# Mutating a nanobody against an HPt domain-containing protein

The starting design is a nanobody that lies across the helices of an HPt domain-containing protein from Saprospiraceae and reaches the target's C-terminal tail. The structures are computed, and the effects on binding described here, however reasonable they look, are predictions and not measurements.

Target sequence: MEPSIDLTYIRRMAYMDDLLMVELLQNWVFDVNERIIFMEQAIQNNKSHHFFKIIHEIKTSFLIIGSGHGLKYCEFLMLNLSNGETLTHQDILKLKDIYTEIVQTIAIQKLNLKLI

Starting nanobody: QVQLQESGGGLVQAGGSLRLSCAASGTTSSNPFMGWYRQAPGKEREFVATILPFGVTDYADSVKGRFTISRDNAKNTVYLQMNSLKPEDTAVYYCAVRIRDSRTTGTLYSYWGQGTQVTVSS

Residues are numbered sequentially along each chain, without an antibody numbering scheme. The binder's CDR1 and CDR3 loops meet the target helix bearing Gln26, Asn27, Phe30, Asp31 and Asn33. CDR2 extends to another target helix, from Lys96 to Gln104, while the binder's framework residues Tyr37, Phe47 and Trp112 meet the tail.

Design 1. Lysine in place of the binder's Arg100, in CDR3, leaves predicted affinity about the same. Arginine forms a salt bridge with the target's Asp31, hydrogen-bonds to its Asn27 and rests against its Phe30. Lysine keeps only the salt bridge, which suggests that charge matters most here. Arginine stays.

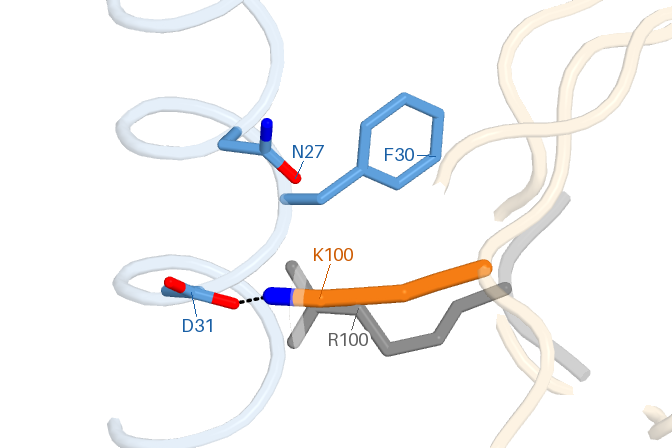
Lysine in place of Arg100 near the target's Asn27, Phe30 and Asp31, with the old side chain gray, the new one orange and target residues blue. Throughout, dashed lines are the polar contacts of just the one model drawn; some don't hold up in repeat predictions, and the text doesn't count them.

Design 2. With serine in place of Pro32 in CDR1 and phenylalanine in place of Leu52 in CDR2, the nanobody is expected to be a stronger binder. Phenylalanine keeps leucine's hydrophobic contacts with the target's Val103 and Leu113 and adds Ala107. Serine only grazes the target's Phe30, but the neighboring binder residue Asn31 gains contact with that ring and a hydrogen bond to the target's Glu34. Either mutation could be responsible, and both are carried forward.

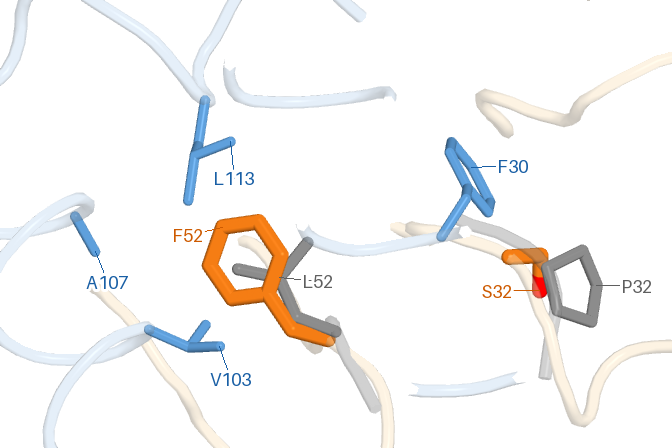
Serine in place of Pro32 and phenylalanine in place of Leu52, with the target's Phe30, Val103, Ala107 and Leu113.

Design 3. Leucine in place of the binder's Phe54, in CDR2, is predicted to boost binding. It gives up the target's Ile36 while still touching Lys96, Tyr99 and Thr100. A smaller, more flexible hydrophobic side chain may fit more comfortably between these helices. This becomes the best design so far.

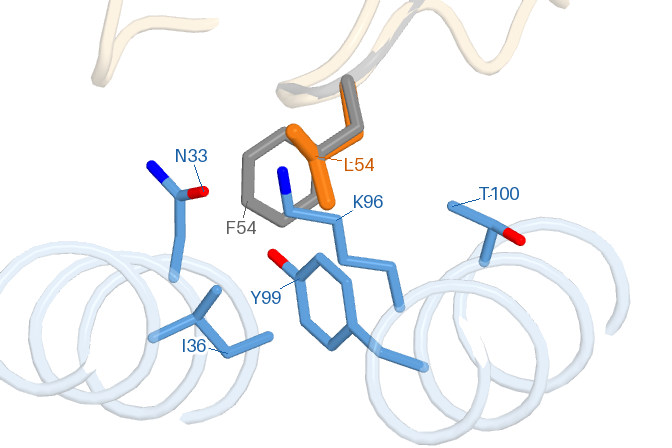
Leucine in place of Phe54, with the target's Ile36, Lys96, Tyr99 and Thr100.

Design 4. Arginine in place of the binder's Ser30, in CDR1, makes little predicted difference. Serine merely brushes the target's Asn33, whereas arginine bonds to it through the backbone, lies against the target's Ile37 and forms a salt bridge with its Glu40. The cost of immobilizing and desolvating a long side chain may cancel these gains. Serine is retained.

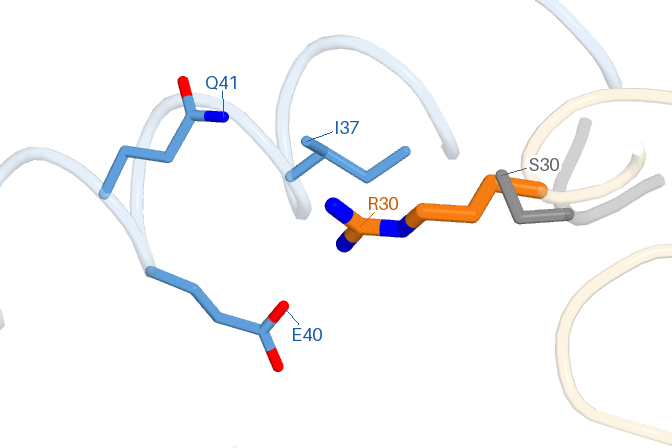
Arginine in place of Ser30, with the target's Ile37, Glu40 and Gln41.

Design 5. Threonine in place of Ser30, together with tyrosine in place of Arg100, is expected to reduce the binder's affinity sharply. Threonine makes no lasting contact. In the best design so far, Arg100 forms salt bridges with the target's Asp31 and Glu34 and hydrogen bonds with its Asn27. Tyrosine still touches both acids and bonds to Asp31, but loses the salt bridges and the Asn27 bonds. Lost charge is a likely cause, though threonine may contribute. Both are dropped.

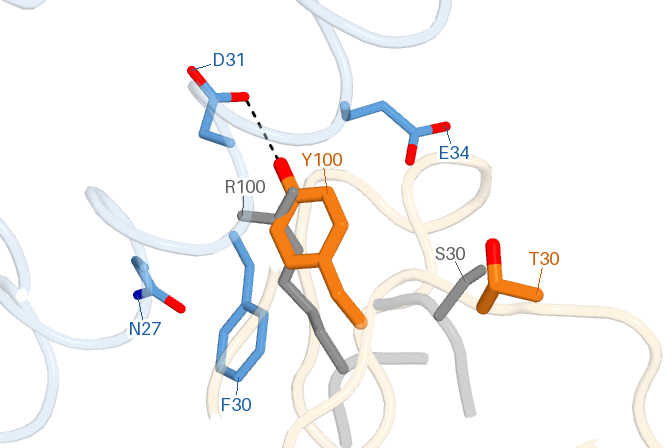
Threonine in place of Ser30 and tyrosine in place of Arg100, with the target's Asn27, Phe30, Asp31 and Glu34.

Design 6. The calculation disfavors isoleucine in place of the binder's Val56, in CDR2. Valine sits against the target's Thr100, Val103 and Gln104. Isoleucine loses Gln104, and the binder's Leu54 loses Thr100, so even one extra carbon may displace the loop. Valine stays.

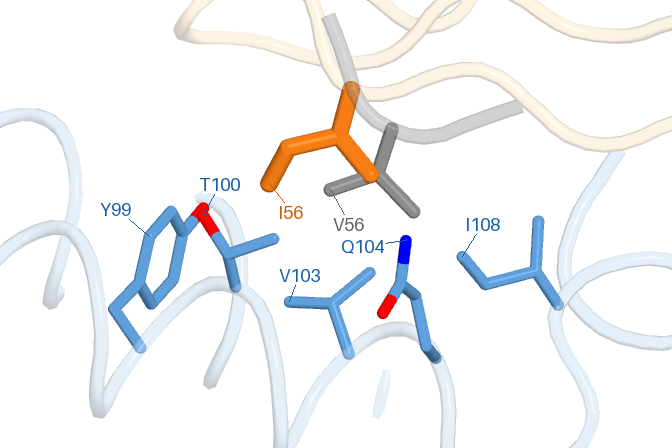
Isoleucine in place of Val56, with the target's Thr100, Val103 and Gln104.

Design 7. Tryptophan in place of both Phe33 in CDR1 and Phe52 in CDR2 is expected to give a much weaker binder. Trp33 meets the same target residues as before: Gln26, Val29 and Phe30. Trp52 spreads beyond the target's Val103 and Ala107 to Val29, Ile106 and Asn112, while the binder's Leu54 leaves the target's Lys96 and Thr100. Crowding seems plausible, but neither ring can be blamed alone, and neither is kept.

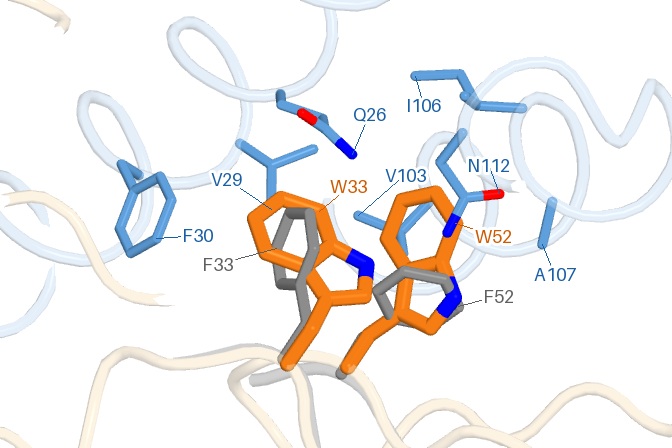
Tryptophan in place of Phe33 and Phe52, with the target's Gln26, Val29, Phe30, Val103, Ile106 and Ala107.

Design 8. Tyrosine in place of the binder's Leu108, in CDR3, is predicted to diminish binding greatly. Leucine lies along the target's Glu23, Gln26 and Phe30. Tyrosine keeps only Phe30 of these and hydrogen-bonds to the target's Asn27, which loses its bonds to the binder's Arg100 and Gly106. One new bond apparently disrupts an existing network, and leucine remains.

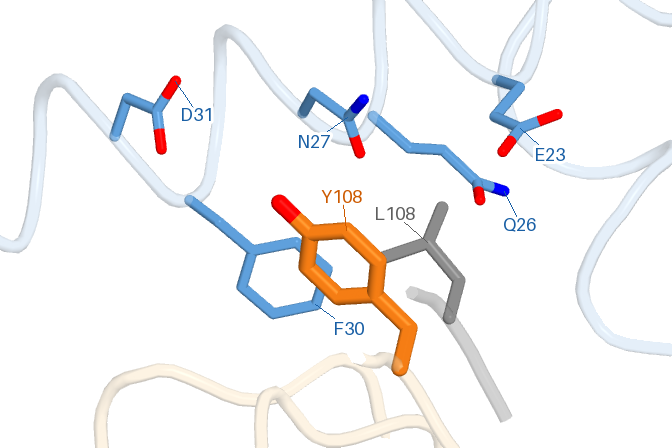
Tyrosine in place of Leu108, with the target's Glu23, Gln26, Asn27 and Phe30.

Design 9. A much weaker binder is also expected with tryptophan in place of Asn31, in CDR1. Asparagine touches the target's Phe30 and hydrogen-bonds to its Asn33 and Glu34. Tryptophan touches the target's Phe30 and Ile37 but makes neither bond, probably a poor trade at this polar spot. Asparagine stays.

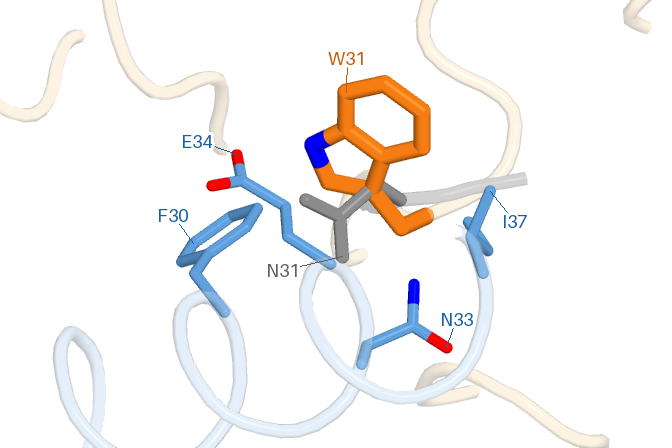
Tryptophan in place of Asn31, with the target's Phe30, Asn33, Glu34 and Ile37.

Design 10. Combining alanine in place of Ser32 with leucine in place of Gly106, in CDR3, is expected to reduce the binder's affinity. Alanine, like serine, just skims the target's Phe30. Glycine's backbone hydrogen-bonds to the target's Asn27, which leucine hardly reaches, and the binder's Leu108 loses the target's Glu23. A shifted CDR3 could explain the result, though the mutations are not tested separately. Both are discarded.

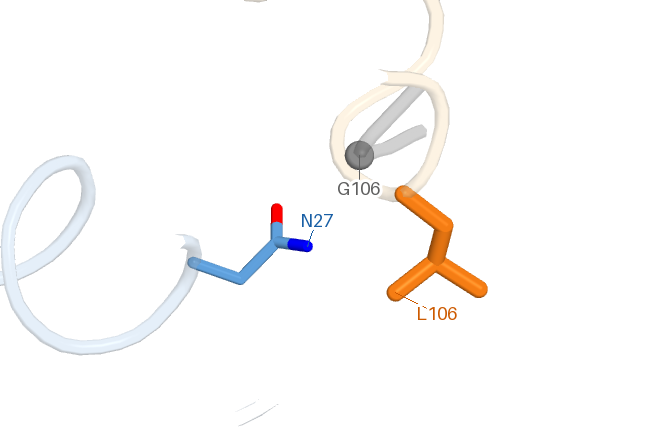
Leucine in place of Gly106, with the target's Asn27.

Design 11. Isoleucine in place of the binder's Phe33 is favored by the calculation. It keeps the target's Gln26 and Phe30 but releases Val29. Meanwhile, the binder's Asn31 gains a hydrogen bond to the Phe30 backbone, and its Leu108 reaches the target's Asn27. The smaller side chain may let both loops settle, although that backbone bond also appears in designs 5 and 8 and so is no guarantee of improvement. This is now the best design so far.

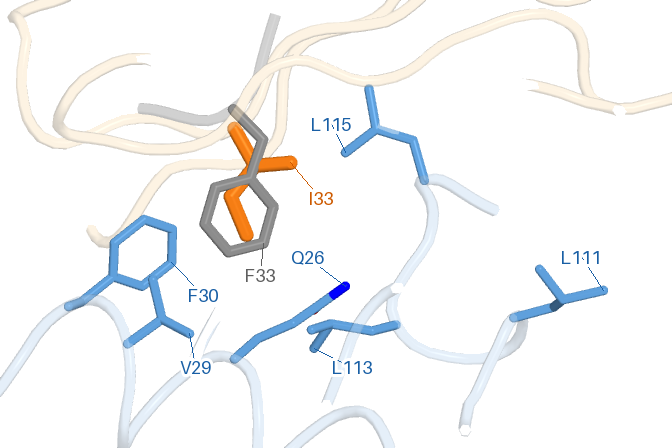
Isoleucine in place of Phe33, with the target's Gln26, Val29 and Phe30.

Design 12. Isoleucine in place of the binder's Asn31 is predicted to diminish binding. It touches the target's Phe30, Asn33, Glu34 and Ile37, but cannot reproduce asparagine's hydrogen bonds to Asn33 and the Phe30 backbone. As with tryptophan, nonpolar contact seems an inadequate substitute, so asparagine is kept.

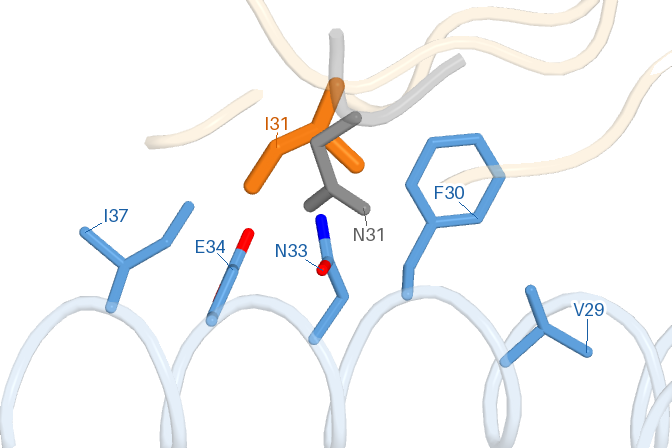
Isoleucine in place of Asn31, with the target's Phe30, Asn33, Glu34 and Ile37.

Design 13. Phenylalanine in place of Leu54, paired with valine in place of Ile99 in CDR3, is expected to yield a weaker binder. Phenylalanine regains the target's Ile36, but the binder's Asn31 loses its bond to the target's Phe30 backbone. Valine, like isoleucine, has only slight contact with Phe30. The result agrees with design 3, though valine may share the blame. Neither is adopted.

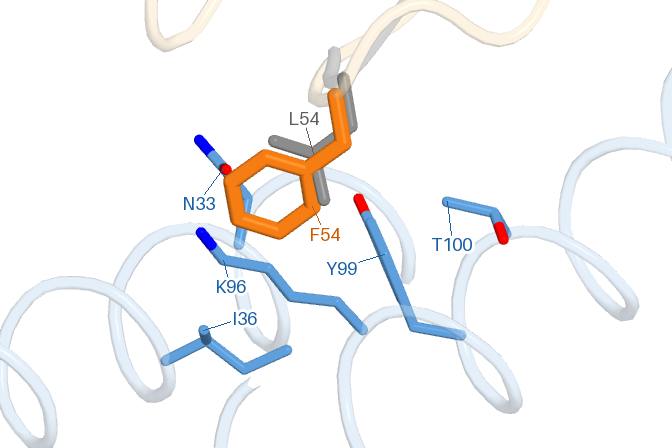
Phenylalanine in place of Leu54, with the target's Ile36, Lys96, Tyr99 and Thr100.

Design 14. Predicted binding is essentially unchanged with asparagine in place of the binder's Gly106. The backbone hydrogen bond to the target's Asn27 survives, and the new side chain rests against that residue. Preserving the bond may matter more than adding contact. Glycine stays.

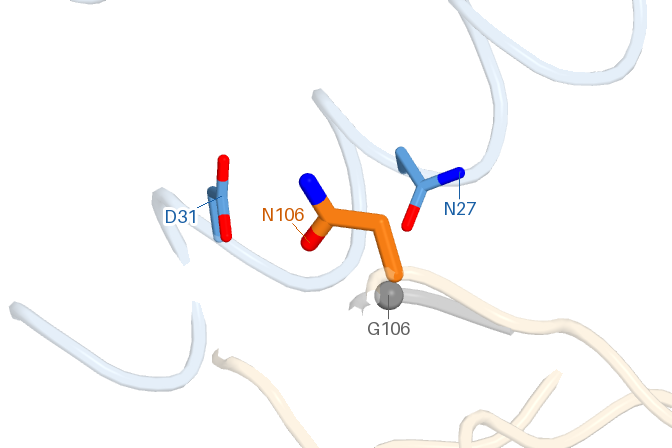
Asparagine in place of Gly106, with the target's Asn27 and Asp31.

Design 15. Glutamine in place of Thr50 and asparagine in place of Val56, both in the binder's CDR2, are together disfavored by the calculation. Threonine has no persistent contact, and glutamine only brushes the target's Leu115. Asparagine adds hydrogen bonds to the target's Gln104 and Thr100 backbone, while the binder's Asn31 loses its bond to the target's Phe30 backbone. The new bonds may not repay the cost of burying polar groups, but the two effects cannot be separated. Both mutations are dropped.

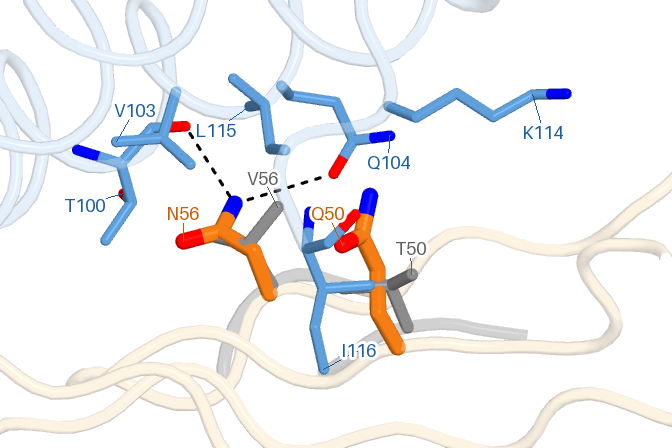
Glutamine in place of Thr50 and asparagine in place of Val56, with the target's Thr100, Val103, Gln104 and Leu115.

Design 16. Isoleucine in place of the binder's Met34, in CDR1, has no clear effect on predicted affinity. Neither side chain maintains contact with the target, which probably explains the indifference. Methionine remains.

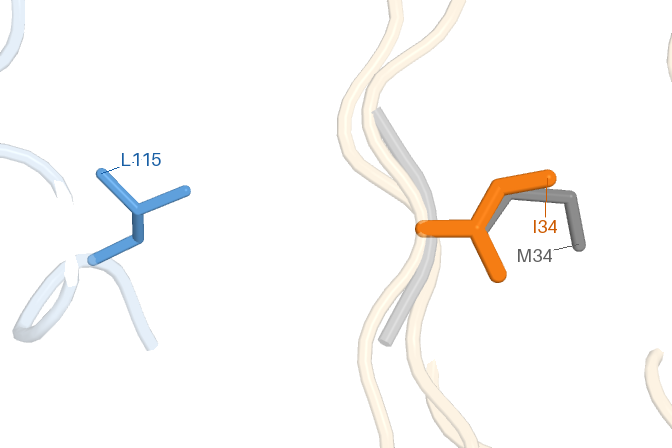
Isoleucine in place of Met34, with the target's Leu115.

The best design overall is design 11, which carries Ser32, Ile33, Phe52 and Leu54. It is expected to be a much stronger binder than the starting nanobody, and its interface is modelled with confidence.

Final nanobody: QVQLQESGGGLVQAGGSLRLSCAASGTTSSNSIMGWYRQAPGKEREFVATIFPLGVTDYADSVKGRFTISRDNAKNTVYLQMNSLKPEDTAVYYCAVRIRDSRTTGTLYSYWGQGTQVTVSS

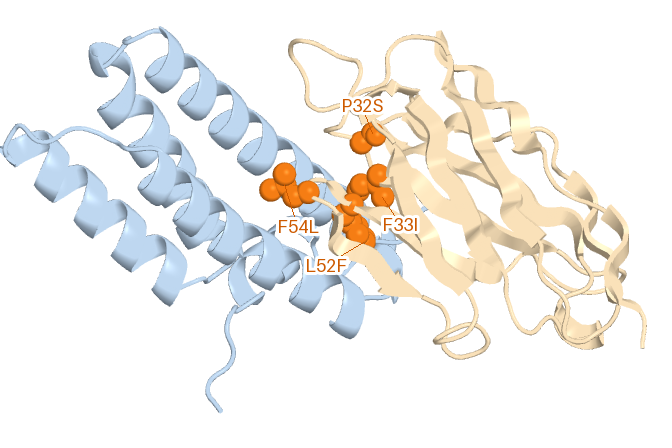
The final complex, with the target pale blue, the binder pale orange and side chains that differ from the start as orange spheres.

Against this target, the predictions favor well-fitted hydrophobic side chains beside a preserved polar network. On the binder, that means isoleucine at 33 and leucine at 108 against the target's Gln26 and Phe30. In CDR2, it means leucine at 54 against the target's Lys96, Tyr99 and Thr100, valine at 56 against its Val103 and Gln104, and phenylalanine at 52, introduced together with Ser32, against its Val103, Ala107 and Leu113.

For the polar network, the predictions favor asparagine at binder position 31 to bond with the target's Asn33, a positive charge at 100 facing its Asp31, and a backbone at 106 that can reach its Asn27. They discourage nonpolar replacements at 31, tyrosine at 108, tryptophans at 33 and 52 together, and extra bulk at 56. Added contacts alone are a poor guide, especially when they displace existing hydrogen bonds.